# Stepwise mutations in a two-helix minibinder against a putative lyase

The starting design was a 64-residue minibinder that laid two helices against a mostly helical surface of a putative lyase from Euryarchaeota. The target sequence may represent just one domain of that protein.

Target: MPEGSPSPQRIQAEEDARRRTVRGLIKLLQSRHLDERWKAAEALERVGDATAVQPLIDALNDPFVDVSWIAAKTLGTIGNGRAYDPLLKALSSEEKWLRIGAAIGLGRLGDPRAVPALIEKMKDRDALVRKHAAWALGRLGDKSALEVLKEATKDPDRRVRESAGEALARLEAAS

Starting binder: MTKLERFDIFAKEIIEFFEAGGPTDEDIEFNIAFMEDFYKKHLKGNKKGLEILEDFKKKLEALR

Predicted starting complex, target first:
């Protein structure tokens, strides 16, 4: 084996270290301290794997939306399909930041089954929810969203208009 | 703890977290939007809260 290639032992040691880090972060999701739960959810976006999925799904029910919206976003980044139904449920939360996190998560997860629910969220009373629903629709790339996105370019909120315009450009470029 | 105290602590913890790993543009945008919304909802008119928010935005942008 060339000297520049990582040895099987080095590869295994690096993977063991990552797994220890992930296990530690999963424990921190249960911390009594809000900031530790938040940090764990954010850090799992960078290093998490399928073992973090159920703990992050549980974190969607955190009493502080500071944590639950990050958990929703992070589930989308990990990309495991088990997150789909929990994220879809979170998209209808009474907490606007959890709806925002769910929209981001569903867009990142990449499952086009979310398109009809995200289209419905283009009618959400909160402009930031509409903004991120538009972003997620653009990311999902399903042209069934073209008409709602065209309407959103006239939204009263500038951030929604901009996000809708970017999403339309993505849908048109994907051809 | 008060809403102001929670806001101050959380601002510092977010900055500390991203100083260690460097934030993406999305991290900056999302965290600024969240903290602005927290201020508007819970701290509107609070001069100390506004000072914390503006310092937070400046510090987080500096990590870009």
């Amino acid at each position: 084996m060339p000297e520049g290639s990582p040895s099987p032992q080095r590869i295994q040691a690096e993977e063991d270290a990552r797994r220890r880090t992930v296990r530690g972060l999963i424990k921190l999701l249960q911390s009594r301290h809000l900031d530790e739960r938040w940090k764990a959810a954010e850090a799992l976006e960078r290093v998490g794997d399928a073992t973090a999925v159920q703990p992050l799904i549980d974190a969607l029910n955190d009493p502080f939306v500071d944590v639950s919206w990050i958990a929703a976003k992070t589930l989308g980044t990990i990309g495991n399909g088990r997150a789909y139904d929990p994220l879809l449920k979170a998209l209808s939360s009474e907490e606007k930041w959890l709806r925002i996190g769910a929209a981001i998560g569903l867009g990142r997860l990449g499952d086009p089954r979310a398109v009809p629910a995200l289209i419905e969220k283009m009618k959400d009373r909160d402009a930031l929810v509409r903004k991120h629903a538009a972003w997620a629709l653009g990311r999902l790339g399903d042209k069934s969203a073209l008409e709602v996105l065209k309407e959103a370019t006239k939204d009263p909120d500038r951030r929604v208009r901009e996000s809708a315009g970017e999403a339309l450009a993505r849908l048109e470029a994907a051809s | 703890m008060t809403k102001l105290e929670r806001f101050d602590i959380f601002a510092k913890e977010i900055i500390e977290f991203f100083e260690a790993g460097g934030p993406t543009d999305e991290d900056i945008e999302f965290n600024i939007a969240f903290m602005e919304d927290f201020y508007k909802k819970h701290l509107k008119g609070n001069k100390k809260g506004l000072e914390i928010l503006e310092d937070f935005k400046k510090k987080l942008e500096a990590l870009r």

All structures and binding outcomes here came from computation, and none was measured.

On binder helix 1, Phe10, Ile14 and Phe17 gathered around target Trp38. Binder Arg6 formed a salt bridge with target Asp66, while binder Glu13 and Glu16 paired with target Lys39. On helix 2, Phe30, Ala33 and Phe34 covered a patch built around target Trp69 and Trp97. Binder Glu26, Asp27 and Asp37 added salt bridges to target Arg108, Arg46 and Lys96, respectively.

Each step made one mutation in the best design so far and was compared with that design.

## Step 1: F18M

After F18M, the binder was predicted to hold the target far more loosely than the starting design did. Phe18, on binder helix 1, had only grazed target Trp38, Glu42 and Arg46. The methionine variant could not be placed reliably on the target, and those light original contacts did not explain so large a drop.

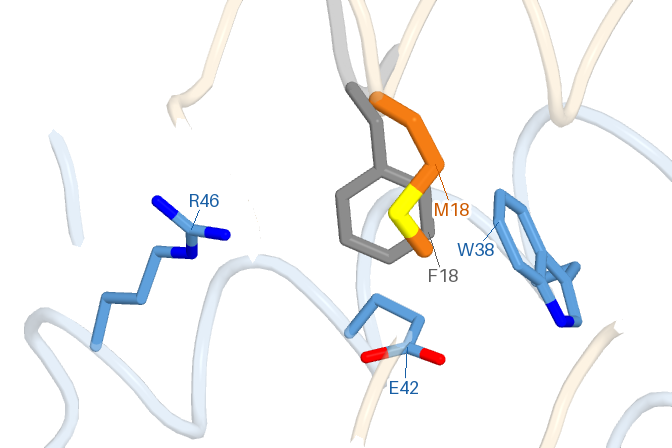
F18M overlaid on the earlier pose, with the old side chain in gray, the new one in orange, and target Trp38, Glu42 and Arg46 in blue. Here and below, any dashes link polar atoms that lie close in one sampled model; a bond that most other predictions lack is treated as absent in the text.

## Step 2: F18K

Checked in silico, F18K looked like a downgrade in predicted binding. A lysine here could in principle pair with target Glu42, though it would also bring positive charge near target Arg46. No dependable pose emerged to show either interaction, and the binder kept Phe18.

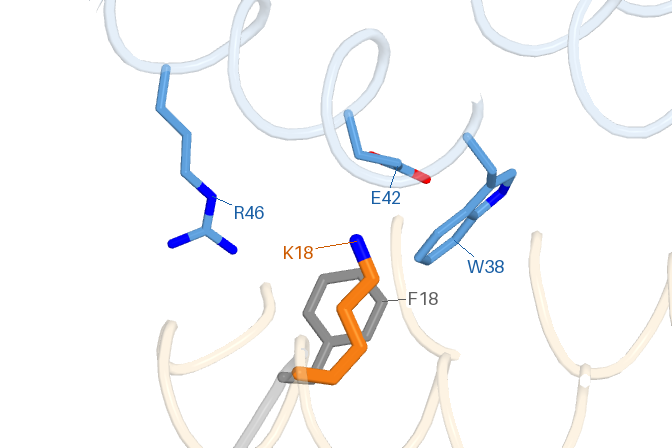
F18K overlaid on the earlier pose beside target Trp38, Glu42 and Arg46.

## Step 3: F18I

F18I was a large loss for predicted binding, again with an uncertain pose. Both hydrophobic replacements had fared worse than lysine, so greasiness alone did not seem sufficient. The flat ring of binder Phe18 may have suited the interface edge or supported the binder's own fold, and it stayed.

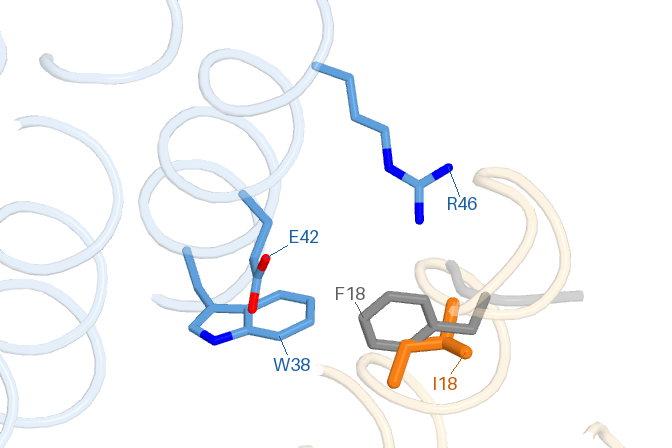
F18I overlaid on the earlier pose near target Trp38, Glu42 and Arg46.

## Step 4: D37L

Computed binding strength for the D37L variant seemed lower than for the starting design. Asp37, on binder helix 2, had formed a salt bridge with target Lys96 and had both hydrogen-bonded to and rested against target Trp97. Leucine can make neither polar interaction, which probably contributed, although the variant's placement was too uncertain to inspect. Asp37 was retained.

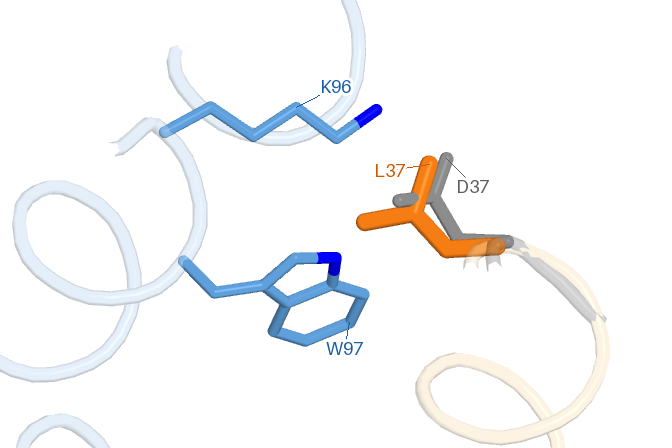
D37L superimposed on the earlier pose, with target Lys96 and Trp97.

## Step 5: E13A

Of the starting design and the E13A variant, the better predicted binder was the variant, by a wide margin. Glu13, on binder helix 1, had made a salt bridge with target Lys39, but it also pressed against the negatively charged target Asp35. Alanine only brushed these residues and target Trp38, while binder Ile9 gained contact with Asp35.

Relieving the repulsion, and perhaps some crowding, apparently outweighed the lost salt bridge. A charged residue has to be judged against all its neighbors. E13A was carried forward.

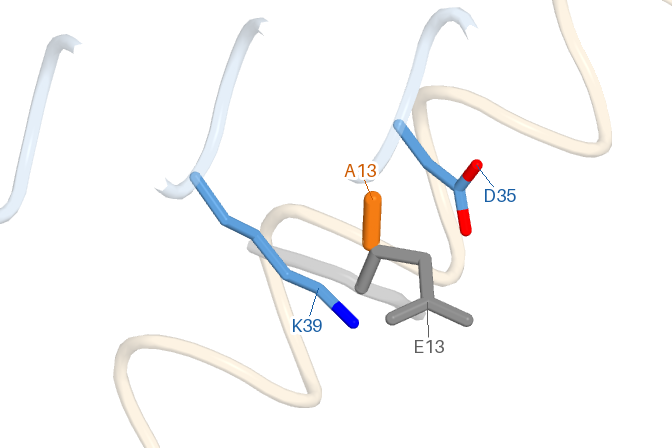
E13A beside target Asp35 and Lys39.

## Step 6: F17M

After F17M, the modelled grip on the target was much looser than that of the best design so far. Phe17, on binder helix 1, had lain across target Trp38, Lys39, Glu42, Ala43 and Arg46. Methionine lost Arg46 but reached the others. A thin, flexible chain probably filled this broad surface less well than a rigid ring, so Phe17 remained.

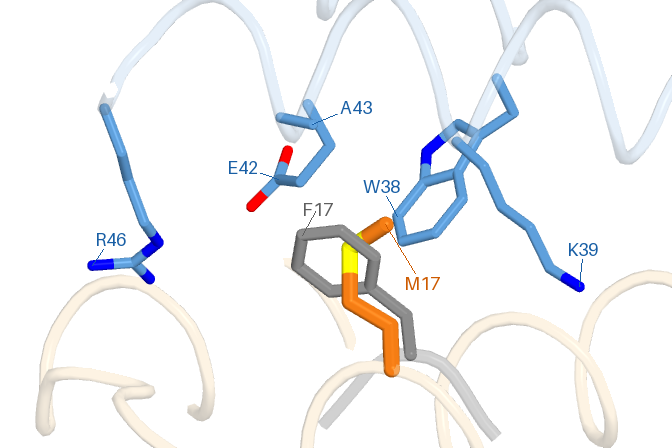
F17M among target Trp38, Lys39, Glu42, Ala43 and Arg46.

## Step 7: D37P

In silico, D37P looked like a major downgrade in expected binding, and it was dropped. Like leucine, proline removed the carboxylate that had engaged target Lys96 and Trp97. It also lacks the backbone NH needed for helical hydrogen bonding, so distortion of binder helix 2 may have added to the cost. There was no trustworthy pose to confirm this.

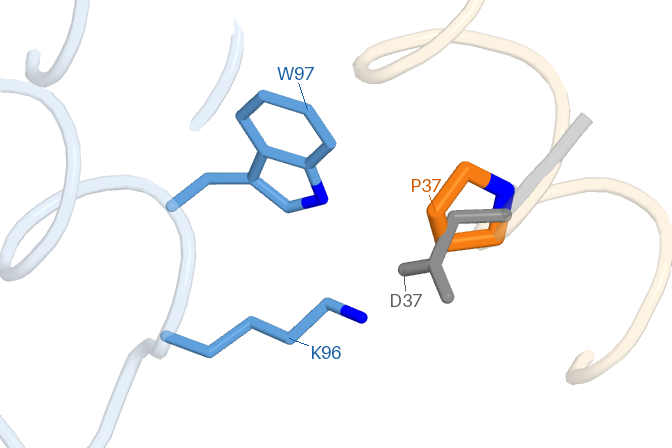
D37P overlaid on the earlier pose next to target Lys96 and Trp97.

## Step 8: F30S

F30S was a heavy loss for computed binding and was not kept. Phe30, on binder helix 2, had nestled against target Trp69, Lys73, Ile104 and His132. Small, polar serine would likely leave much of this patch uncovered, though the variant did not settle into a convincing pose.

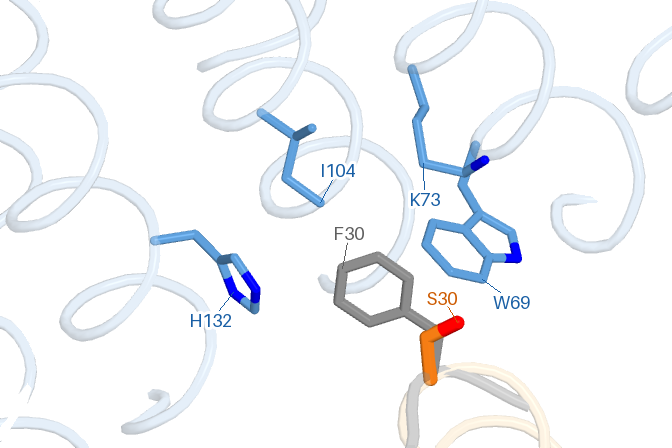
F30S superimposed on the earlier pose, with target Trp69, Lys73, Ile104 and His132.

## Step 9: F10E

Predicted binding strength for F10E seemed lower than for the best design so far. Phe10, on binder helix 1, had leaned on target Trp38 and Asp66. Glutamate kept both contacts and added a hydrogen bond to Trp38, but put a negative charge beside Asp66. Binder Arg6 also lost touch with target Leu34. Repulsion plausibly cost more than the hydrogen bond returned, and the mutation was discarded.

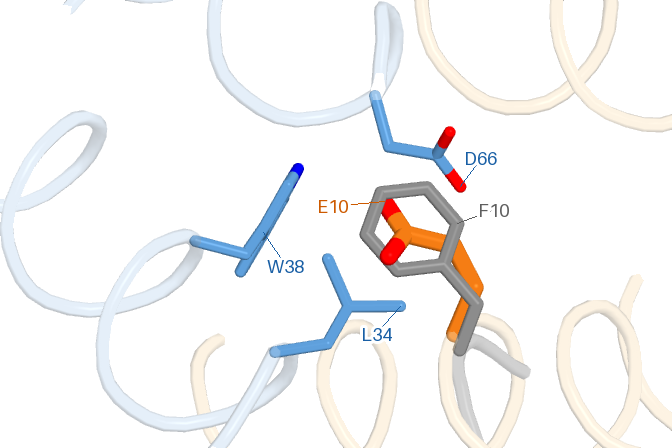
F10E with target Leu34, Trp38 and Asp66.

## Step 10: I14Y

Between the best design so far and the I14Y variant, the predictions strongly favored the existing design, so Ile14 stayed. At this helix 1 position, both isoleucine and tyrosine rested on target Trp38, which left the drop unexplained by contacts. The longer aromatic side chain may have been too bulky for the space.

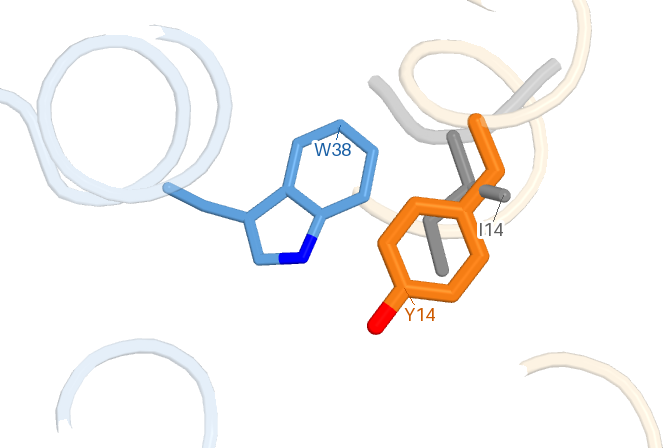
I14Y against target Trp38.

## Step 11: F30L

After F30L, the binder was predicted to hold on more tightly than the best design so far. Leucine kept the contacts with target Trp69 and Ile104 while giving up Lys73 and His132. Elsewhere, binder Phe17 lost its contact with target Lys39.

Taken with the serine result, this suggested that binder position 30 needed to cover the hydrophobic part of the patch, and that leucine fitted it more comfortably than a ring. F30L was carried forward alongside E13A.

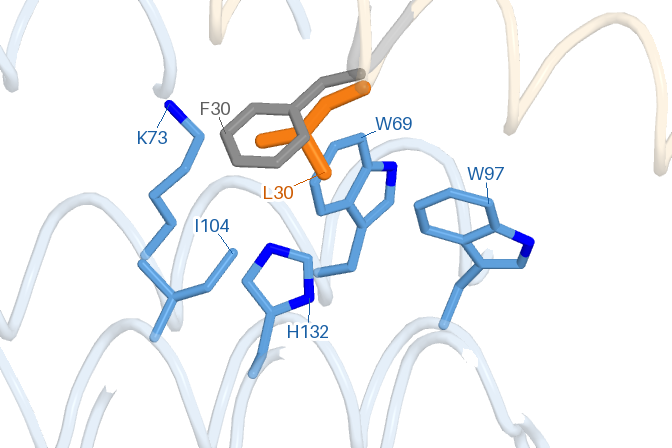
F30L among target Trp69, Lys73, Trp97, Ile104 and His132.

## Step 12: R6E

Checked computationally, R6E looked like a wash for predicted binding. Arg6, early in binder helix 1, had touched target Leu34 and Phe64 and formed a salt bridge with target Asp66. Glutamate kept Phe64 but put a like charge near Asp66, while binder Ala13 gained contact with target Asp35. These contacts did not readily explain why charge reversal cost so little. Arg6 was kept.

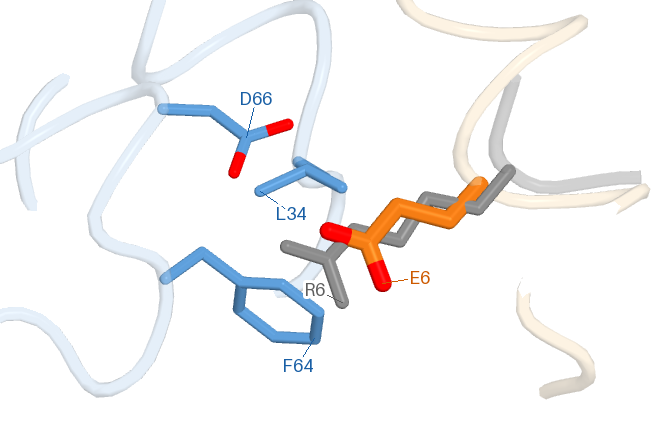
R6E near target Leu34, Phe64 and Asp66.

## Step 13: F10T

F10T was a large gain for predicted binding. Threonine gave up the ring's contact with target Trp38, but stayed against target Asp66 and formed a hydrogen bond to it. Nearby, binder Ile9 picked up target Leu34 as binder Arg6 released it, and binder Ala13 settled against target Asp35 and Lys39.

A neutral hydroxyl probably suited the Asp66 carboxylate better than either a phenyl ring or glutamate's negative charge. The smaller side chain may also have let helix 1 seat more closely. F10T joined E13A and F30L.

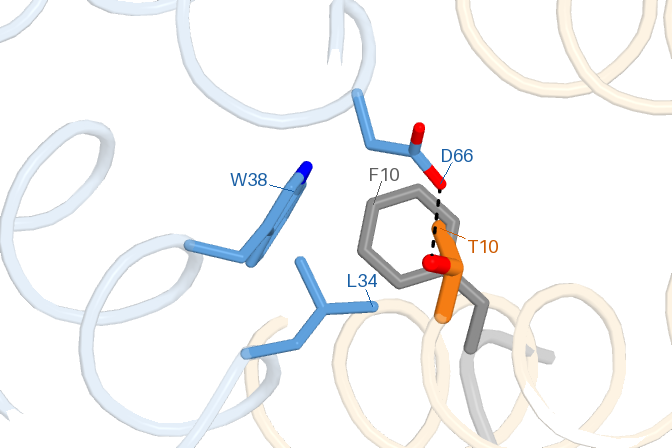
F10T with target Leu34, Trp38 and Asp66.

## Step 14: F34L

Modelled binding strength for F34L seemed lower than for the best design so far. Phe34, on binder helix 2, had spanned target Val65, Asp66, Trp69 and Trp97, whereas leucine reached only the tryptophans. Binder Asp37 also lost its packing against Trp97, and binder Asp27 no longer sat near the like charge of target Glu45.

The same swap had helped at binder position 30, but here the ring's extra reach seemed to matter. Phe34 stayed.

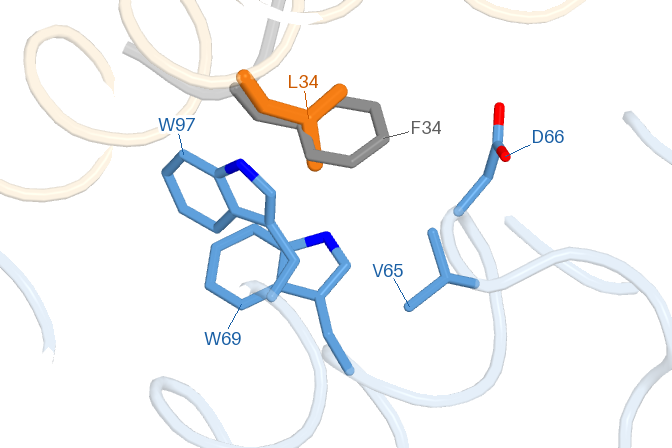
F34L beside target Val65, Asp66, Trp69 and Trp97.

## Step 15: I14F

Of the best design so far and the I14F variant, the former was by far the better predicted binder. Phenylalanine still met target Trp38, but binder Ile9 lost its packing against target Leu34, as did binder Thr10 against target Asp66. Since tyrosine had also fared badly, ring bulk was the likely shared problem, perhaps nudging helix 1 out of position. Ile14 was retained.

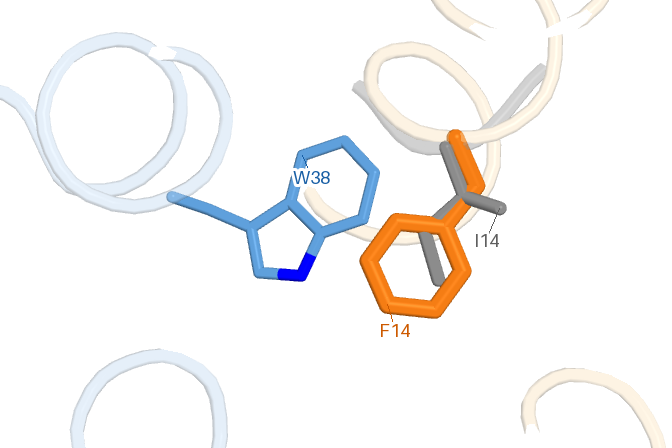
I14F against target Trp38.

## Step 16: R6L

After R6L, the binder was expected to hold the target more loosely than the best design so far did. Leucine kept target Phe64 and added target Leu34, but lost the salt bridge to target Asp66. That loss alone was an incomplete explanation, because R6E had removed the bridge at no clear cost, albeit before F10T. The position may prefer a polar side chain, and Arg6 remained.

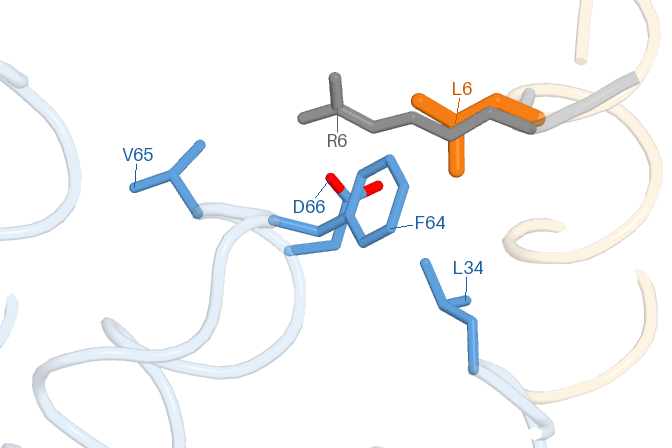
R6L with target Leu34, Phe64, Val65 and Asp66.

## The final design: F10T, E13A and F30L

The best design overall carried F10T, E13A and F30L. It was predicted to bind far better than the start, with a confidently modelled interface.

Final binder: MTKLERFDITAKAIIEFFEAGGPTDEDIELNIAFMEDFYKKHLKGNKKGLEILEDFKKKLEALR

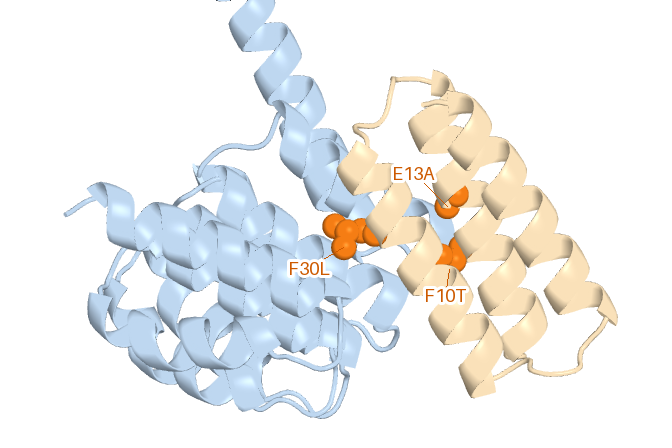
The whole final complex, with the target in pale blue, the binder in pale orange and the side chains that differ from the start as orange spheres.

## What this target wants from a binder

On binder helix 1, the predictions favored small, uncharged residues opposite the target's aspartates: Thr10 to hydrogen-bond with Asp66, and Ala13 beside Asp35. Around target Trp38, they favored compact, branched Ile14 and the rings of Phe17 and Phe18, the last of which rested on target Trp38 and Glu42 in the final model.

On binder helix 2, they favored hydrophobic cover for target Trp69 and Trp97, with Leu30 also meeting target Ile104 and Phe34 reaching target Val65 and Asp66. Binder Asp37 supplied the preferred polar partner for target Lys96 and Trp97. The salt bridges from binder Glu16 and Glu26 persisted, but their value was not tested.

The predictions argued against glutamate at binder positions 10 and 13, aromatic bulk at 14, serine at 30, and leucine or proline at 37. They also disfavored every tested replacement of the binder's rings at 17, 18 and 34, while position 6 tolerated either charge but did less well with leucine.